Q: The target is a stress-response A/B barrel domain-containing protein from Micrococcaceae, or possibly one domain of it: MTDDAENEREISLTRPDYGPGIVRHIVLFRYRDDIDGKDLQEIEQKFHEIQTSKRDGRPYILSIESGAQNSPEGLGQGFHQAYIVSFASQGDRNYYVGEPLITDPALYDPMHHAFKSFITNYISGQESSVLVFDLHVQAPQ

The starting binder is a nanobody: QVQLQESGGGLVQAGGSLRLSCAASGSNISKKIMGWYRQAPGKQREFVAISIADVTLYAGSVKGRFTISRDNAKNTVYLQMNSLEPEDTAVYYCNVFRNWRNYWGQGTQVTVSA

A model of the two together, with the target as the first chain:
Amino acid sequence: MTDDAENEREISLTRPDYGPGIVRHIVLFRYRDDIDGKDLQEIEQKFHEIQTSKRDGRPYILSIESGAQNSPEGLGQGFHQAYIVSFASQGDRNYYVGEPLITDPALYDPMHHAFKSFITNYISGQESSVLVFDLHVQAPQ
Amino acid sequence: QVQLQESGGGLVQAGGSLRLSCAASGSNISKKIMGWYRQAPGKQREFVAISIADVTLYAGSVKGRFTISRDNAKNTVYLQMNSLEPEDTAVYYCNVFRNWRNYWGQGTQVTVSA
């Protein structure tokens, strides 16, 4: 019974119409010192391949943008690369992000979760090597 | 707490094939992220393949040659390795990924001779 109630909550939190409006999911990575250019190419390719992920047969990720750290201010805290993943709702973002909020694999994006397992091979410590900032874009519309 | 037991490693000629198996116990794998990693002597453990649901990802160096699959009824994950090269020589580890943590088996040795 507790599992069924948790599943109903997770279904609600992942609905495409939950929290409508543009969400930017911003992820910064700090990589191990020994990764090379081939590693970086593979990481970028696999991250951008997530754009092709479908939910119930339809695309749901509006865009994935990326770039290397380029600020001259010295305030980057050692992060090497950023990815910006954009969604039309908080529900689509919750489906993408999955754990810990969404624990049922039928209710989160398996491509993104496979990528999370993959990237742990290249980062130097999960908590200190991944920084996430999500925002719900303030717009007139 | 899942326990993972790899098997199917061995010595094979370049161009040959092997199929690795990973039997899981203590937990059902059907809703888990399962994977294969490998570690060559003097190198760090590297990603080979990941499976969750009906999605698979492969390292570029093995794409098109290796296939990860699973049999949920047997609680087992497989790695079919074709067109093997000496550079594939390594200990191969089965893995479960959950909540940003990897859990490993004991490994099985694959050696590819020229």
């Amino acid at each position: 019974m507790t599992d069924d109630a948790e599943n109903e909550r997770e279904i609600s939190l992942t609905r495409p119409d939950y929290g409508p409006g543009i969400v930017r999911h911003i992820v910064l990575f700090r990589y191990r010192d020994d990764i090379d250019g081939k590693d970086l190419q593979e990481i970028e390719q696999k991250f951008h391949e997530i754009q092709t992920s479908k939910r119930d047969g339809r695309p749901y990720i509006l865009s994935i943008e990326s770039g290397a750290q380029n600020s001259p201010e010295g305030l980057g805290q050692g992060f090497h690369q950023a990815y910006i993943v954009s969604f039309a709702s908080q529900g689509d973002r919750n489906y993408y992000v999955g754990e810990p909020l969404i624990t049922d694999p039928a209710l989160y994006d398996p491509m993104h979760h496979a990528f999370k397992s993959f990237i742990t091979n290249y980062i130097s410590g999960q908590e200190s090597s991944v920084l996430v900032f999500d925002l719900h874009v303030q717009a007139p519309q | 707490q899942v326990q993972l037991q790899e098997s199917g490693g061995g010595l094979v000629q370049a161009g040959g094939s092997l199929r690795l198996s990973c039997a899981a116990s203590g937990s059902n794998i059907s809703k888990k992220i399962m994977g294969w990693y490998r570690q060559a002597p003097g190198k760090q453990r590297e990603f080979v393949a990941i499976s969750i649901a009906d999605v698979t990802l492969y390292a570029g160096s093995v794409k098109g040659r290796f296939t990860i699959s699973r049999d949920n009824a047997k609680n087992t994950v497989y790695l079919q390795m074709n067109s093997l090269e000496p550079e594939d020589t390594a200990v191969y580890y089965c893995n479960v990924f959950r909540n940003w943590r990897n859990y490993w088996g004991q490994g099985t040795q694959v050696t590819v001779s020229a």

Where do they meet?

A: Mainly along the target's helical stretch from Pro110 to Asn121, and on the loop around Glu99 and Pro105. The nanobody uses its three CDR loops plus framework residues such as Tyr37, Gln44 and Phe47. Numbering is sequential along each chain, with no antibody scheme. All structures and binding effects here come from computation, not measurement.

Q: Each design mutates the template, the best binder so far. What about Tyr58 to Arg in CDR2, with Asn95 to Thr in CDR3?

A: Tyr58 grazes the target's Lys46, and Asn95 its Ser117. The design scores below the template and has no reliable pose. Arginine might be repelled by Lys46, but either mutation could be responsible.

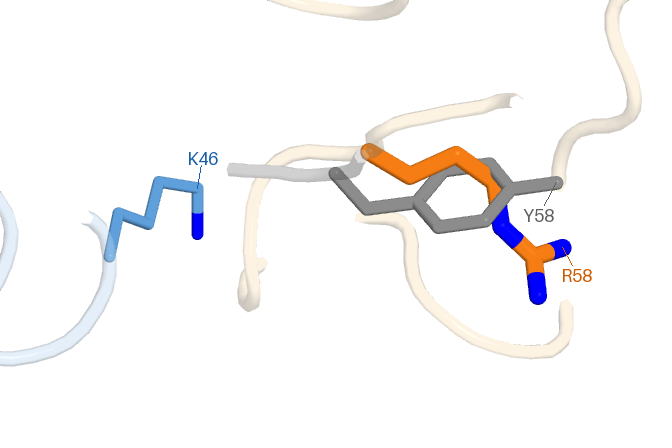
Tyr58 to Arg by the target's Lys46, with the old side chain gray, the new one orange and target residues blue. Here and below, any dashes link polar atoms that lie close in one sampled model; the description keeps to bonds found in a majority of the models.

Q: And Tyr58 to Met, with Asn99 to His in CDR3?

A: Tyr58 again starts at the edge of Lys46, while Asn99's backbone hydrogen-bonds to the target's Glu99. The pair is predicted to be harmless but no help, so the template stays. Met58 makes a backbone bond to Lys46, and His99 keeps the Glu99 bond while resting on the target's Pro100. Backbone bonds need no particular side chain, which may explain the tolerance.

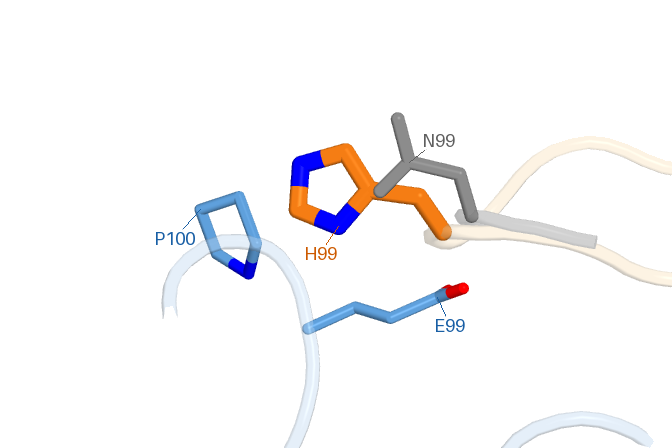
Asn99 to His near the target's Glu99 and Pro100.

Q: What happens with Ala53 to Gly and Tyr58 to Ala, both in CDR2?

A: Ala53 has no lasting target contact, and Tyr58 only its light one with Lys46. By the model, this design is less likely to bind, and its placement is uncertain. Trimming both side chains may loosen the loop, though the contacts offer no explanation.

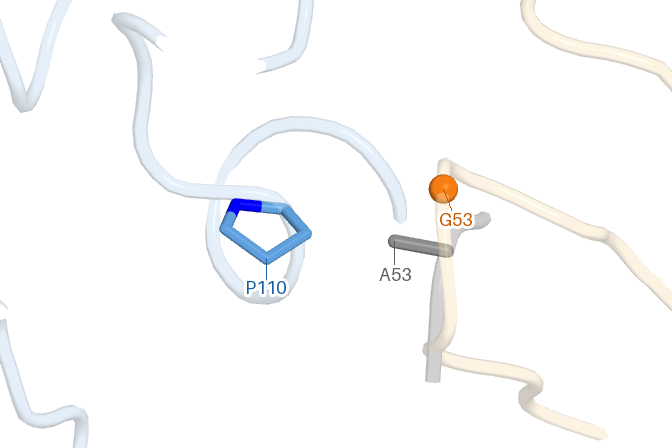
Ala53 to Gly near the target's Pro110.

Q: How about Lys31 to Leu in CDR1, with Ala53 to Arg?

A: Lys31 lies against the target's Pro105, while Ala53 is free. The design is predicted to bind more tightly and becomes the template. Leu31 stays on Pro105. Arg53 hydrogen-bonds to the backbone of the target's Pro105 and Tyr108 and packs against Pro105 and Pro110, although binder Gln44 loses its bond to Arg32. Arginine's reach and hydrogen-bond donors suit exposed backbone carbonyls, a plausible source of the gain, but the mutations come together.

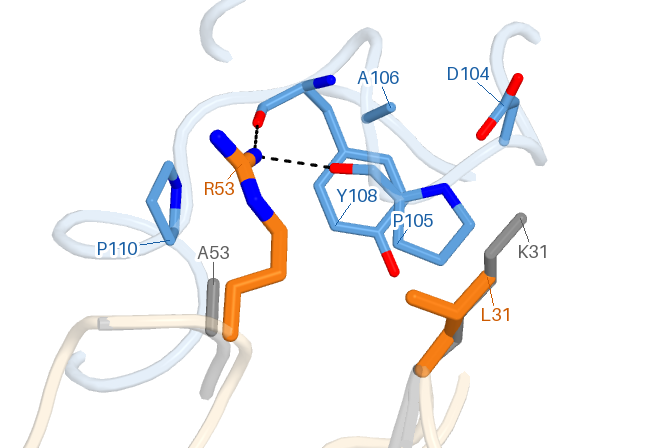
Ala53 to Arg and Lys31 to Leu by the target's Pro105, Ala106, Tyr108 and Pro110.

Q: What does Trp100 to Phe do in CDR3?

A: Trp100 covers the target's Lys116, Ile119, Thr120 and Val130. The mutation is predicted to be harmful. Phe100 holds no stable contact, so the smaller ring probably cannot span this largely nonpolar patch.

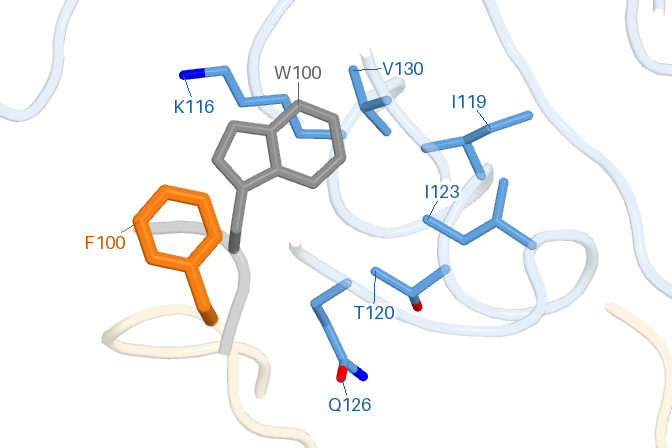
Trp100 to Phe by the target's Lys116, Ile119, Thr120 and Val130.

Q: And Trp100 to Tyr, with Asp54 to Gly in CDR2?

A: Trp100 starts on that same patch, and Asp54 has no regular partner. This design scores below the template. Tyr100 packs on and hydrogen-bonds to the target's Glu99 and Lys116 but leaves Ile119, Thr120 and Val130. Gly54 stays free, binder Arg53 adds a contact with Ala106, and binder Asn102 loses its bond to Thr120. Polar bonds seem a poor trade for tryptophan's coverage, though the glycine may contribute.

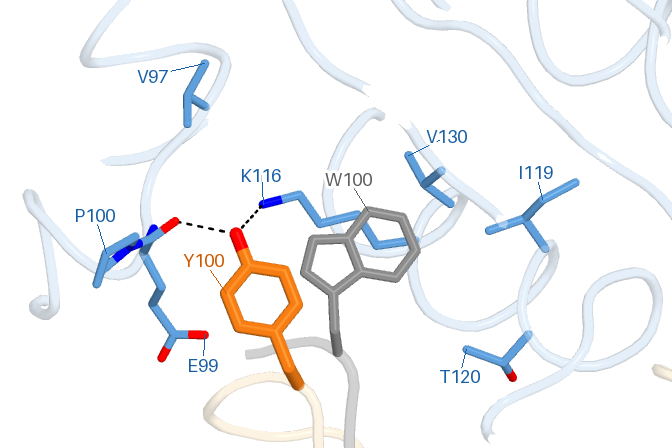
Trp100 to Tyr among the target's Glu99, Lys116, Ile119 and Thr120.

Q: What about Ile52 to Arg in CDR2?

A: Ile52 sits against the target's Pro110. The design is far less likely to bind, by the model, which finds no convincing pose. A long, charged side chain probably fits badly in this close nonpolar contact.

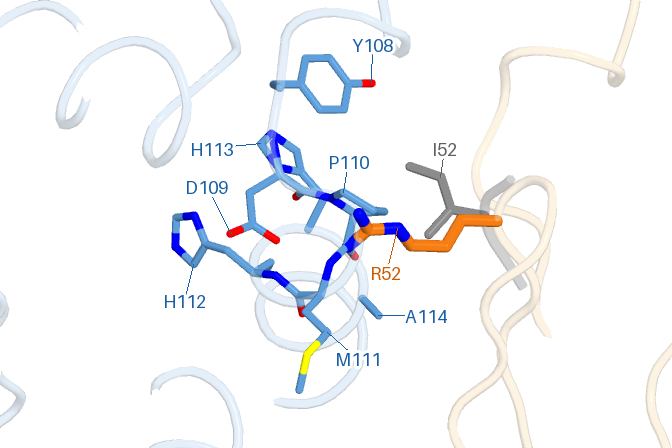
Ile52 to Arg, laid onto the earlier design's pose, by the target's Tyr108, Pro110 and His113.

Q: How do Leu31 to Gly and Asp54 to Pro fare?

A: Leu31 rests on the target's Pro105, and Asp54 lacks a partner. Together they are predicted to be very harmful, leaving no dependable pose. Glycine removes a packing side chain and proline restricts the backbone, so either could disturb its loop.

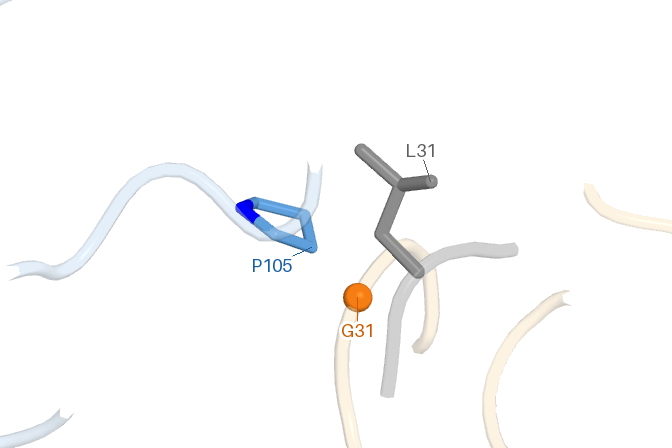
Leu31 to Gly beside the target's Pro105.

Q: And Phe97 to Asp in CDR3?

A: Phe97 lies across the target's Lys116, Ser117 and Thr120. The design scores far below the template and cannot be placed with confidence. Aspartate likely gives up the ring's broad packing and buries a charge, a cost that nearby Lys116 apparently cannot offset.

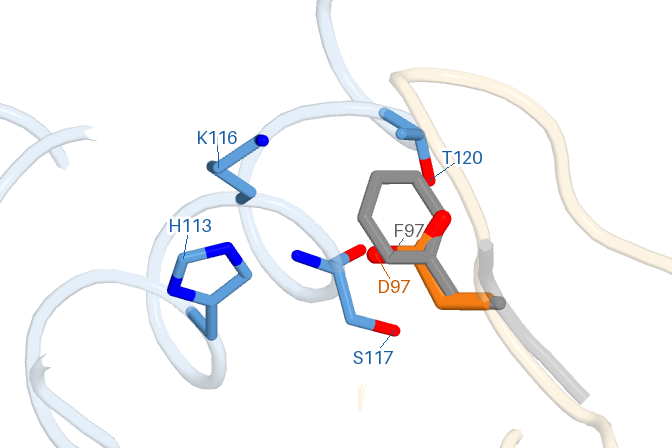
Phe97 to Asp by the target's His113, Lys116, Ser117 and Thr120.

Q: What about Leu31 to Asp?

A: This replaces the leucine touching the target's Pro105. It scores about level with the template, which is kept. Asp31 still packs on Pro105, as lysine and leucine do, suggesting that this contact depends little on charge or hydrophobicity.

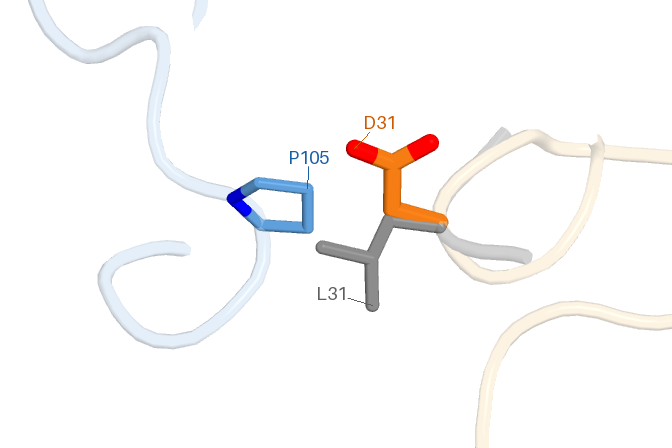
Leu31 to Asp beside the target's Pro105.

Q: What follows from Arg53 to Glu?

A: Arg53 bonds to the backbone of the target's Pro105 and Tyr108 and leans on Pro105 and Pro110. Binding is predicted to be much weaker, with no trustworthy pose. Glutamate cannot donate those hydrogen bonds, and its negative charge is probably unwelcome near the carbonyl oxygens.

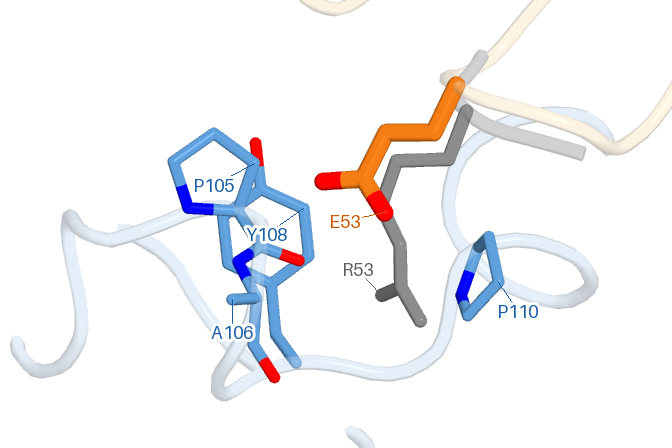
Arg53 to Glu, laid onto the earlier design's pose, by the target's Pro105, Ala106, Tyr108 and Pro110.

Q: How about Leu57 to Met in CDR2, with Asn102 to His in CDR3?

A: Leu57 contacts the target's Lys46, Ala114 and Phe118, and Asn102 hydrogen-bonds to its Thr120. The pair is predicted to be helpful, and both pass into the template. Met57 keeps leucine's contacts and also reaches Phe115, His102 preserves the Thr120 bond, and binder Trp100 picks up Gln126. Flexible methionine may fill the space between the helices better, but its share cannot be separated from histidine's.

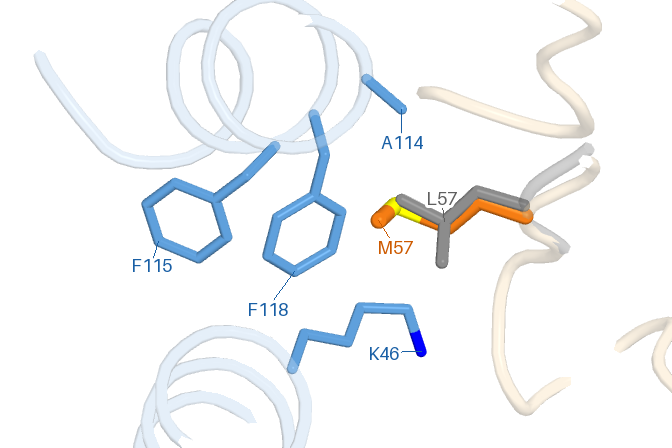
Leu57 to Met among the target's Lys46, Ala114, Phe115 and Phe118.

Q: What does Ile33 to Ala do in CDR1?

A: Ile33 presses on the target's His113. The design scores far above the template and replaces it. Ala33 only brushes His113, but binder Ile52 now packs there, and binder Phe97 and Phe47 gain backbone hydrogen bonds to His113 and Asn121, respectively. Binder Ile50 loses Ser117 and Phe118. The isoleucine probably crowds His113, and removing its bulk seems to let the surrounding residues settle against the helix.

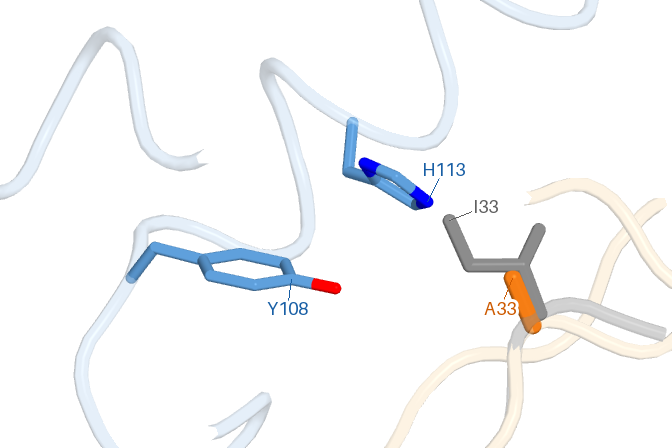
Ile33 to Ala near the target's Tyr108 and His113.

Q: And Leu31 to Gln, with Phe97 to Thr?

A: Leu31 touches the target's Pro105. Phe97 now covers His113, Lys116, Ser117 and Thr120, besides its backbone bond. The design is predicted to bind more weakly. Gln31 skims Pro105 and Ala106, and Thr97 hardly reaches His113. Despite some new packing elsewhere, binder Tyr37 and Gln44 lose their bonds to Ser117 and Arg32, and binder Lys63 approaches the like-charged Lys46. Since position 31 tolerates aspartate, the missing ring is the likelier cause.

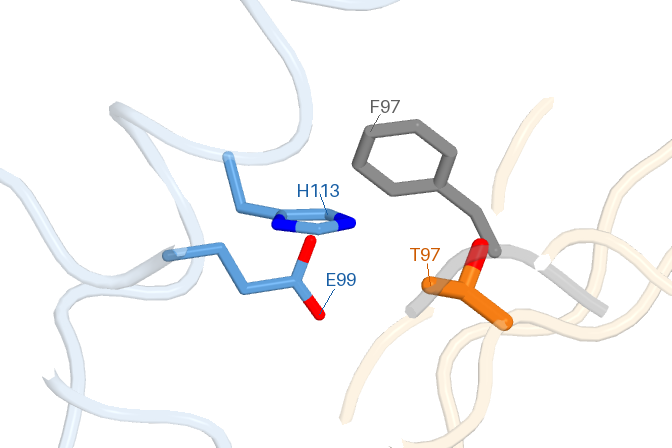
Phe97 to Thr, with the old binder laid onto the new pose, near the target's Glu99 and His113.

Q: What about Arg98 to Pro and Asn99 to Lys in CDR3?

A: Both adjoin the target's Glu99, Arg98 loosely and Asn99 through packing and a backbone bond. The model rates this design less likely to bind. Pro98 and Lys99 make essentially the same contacts, so these do not explain the drop. Proline may strain the loop.

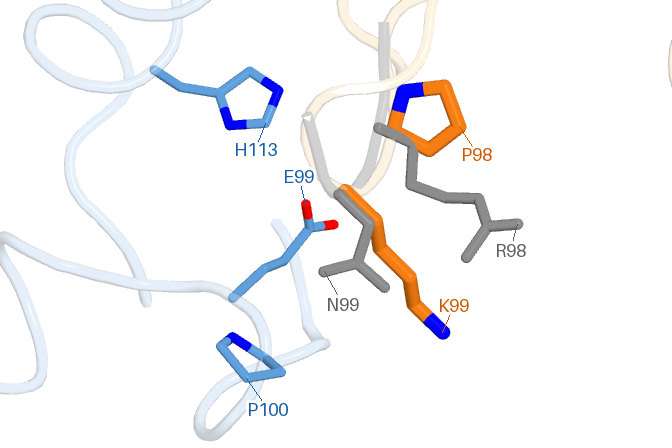
Asn99 to Lys and Arg98 to Pro near the target's Glu99, Pro100 and His113.

Q: How do Ile52 to Met and Asp54 to Trp compare?

A: Ile52 packs against the target's Pro110 and His113, and Asp54 just reaches Pro110. Predicted binding is about unchanged, so neither is kept. Met52 adds Pro105 and Tyr108, and Trp54 rests on Pro110. This region seems to accept larger nonpolar side chains without rewarding the extra contact.

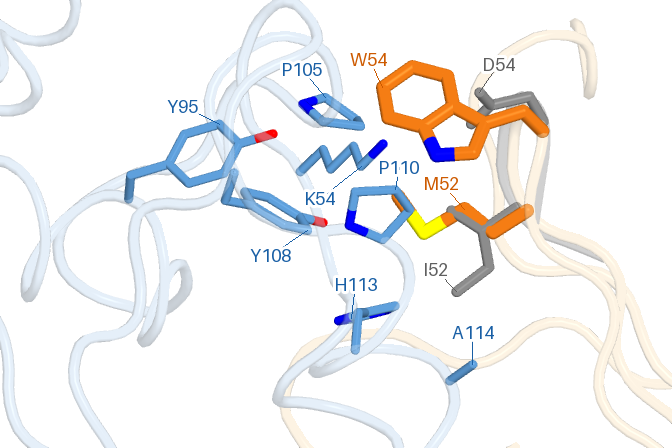
Ile52 to Met and Asp54 to Trp by the target's Pro105, Tyr108, Pro110 and His113.

Q: And Phe97 to Tyr?

A: Phe97 spans the target's helix from His113 to Thr120. Adding the hydroxyl is predicted to be very harmful. Tyr97 keeps packing on His113, Lys116 and Ser117 but loses Thr120 and the backbone bond. Binder Gln44, Phe47 and Arg53 each lose a contact too, although Arg98 gains a salt bridge with Glu99. The site probably has no room for a longer, polar-tipped ring.

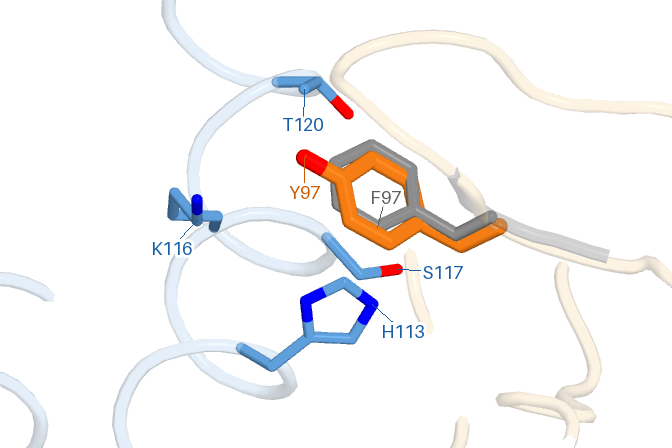
Phe97 to Tyr against the target's His113, Lys116, Ser117 and Thr120.

Q: What if Phe97 to Tyr comes with Arg53 to Tyr?

A: Phe97 starts as before, while Arg53 bonds to the backbone of the target's Pro105 and Tyr108 and packs on Ala106 and Pro110. The design scores far below the template. Tyr53 trades those bonds for one to Ala106's backbone and packs on Pro105 and Ala106. Tyr97 keeps the His113 bond but again misses Thr120, and binder Leu31, Gln44 and Trp100 each lose a contact. Tyr97 alone causes a large predicted loss, so Tyr53's effect is unclear.

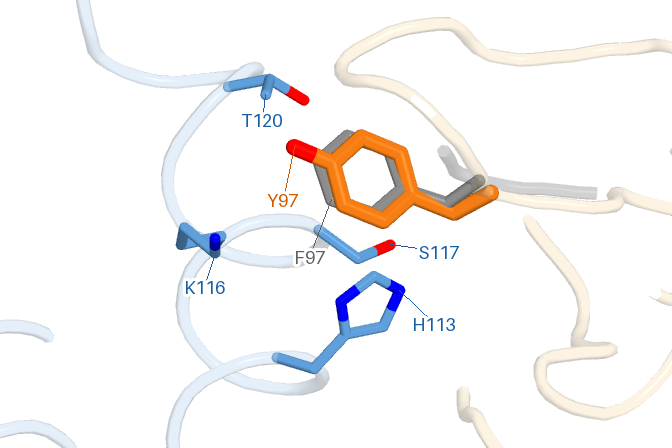
Phe97 to Tyr by the target's His113, Lys116, Ser117 and Thr120.

Q: Which design comes out best overall?

A: The one carrying Lys31 to Leu, Ile33 to Ala, Ala53 to Arg, Leu57 to Met and Asn102 to His. It scores far above the start and has a confidently predicted interface: QVQLQESGGGLVQAGGSLRLSCAASGSNISLKAMGWYRQAPGKQREFVAISIRDVTMYAGSVKGRFTISRDNAKNTVYLQMNSLEPEDTAVYYCNVFRNWRHYWGQGTQVTVSA

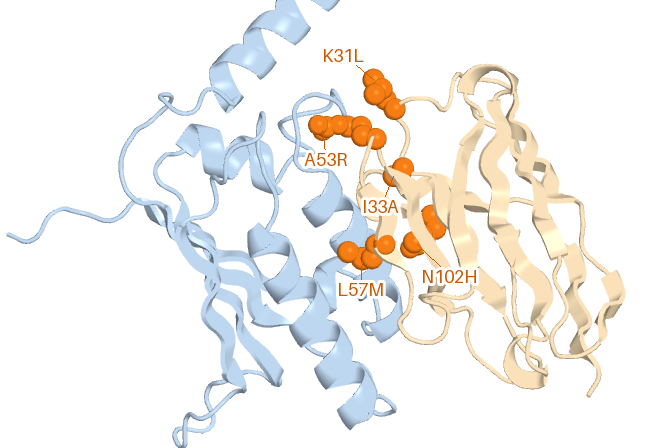
The whole final complex, with the target pale blue, the binder pale orange and the side chains that differ from the start as orange spheres.

Q: What does this target want from a binder?

A: The predictions favor a close fit along its Pro110 to Asn121 stretch. On the binder, that means phenylalanine at 97 across His113 to Thr120, tryptophan at 100 over Lys116, Ile119 and Thr120, and small alanine at 33 to leave room for His113. They also favor a nonpolar residue at 52 against Pro110 and arginine at 53 for the backbone of Pro105 and Tyr108. Methionine at 57 near Phe115 and histidine at 102 bonding to Thr120 are supported only as a pair. Binder Tyr37, Gln44 and Phe47 add framework hydrogen bonds, while position 31 accepts varied chemistry.

The predictions argue against arginine at 52, glutamate at 53, smaller rings at 100, and aspartate or even tyrosine at 97. Glycine and proline in the loops also warrant caution, though they appear only alongside other mutations.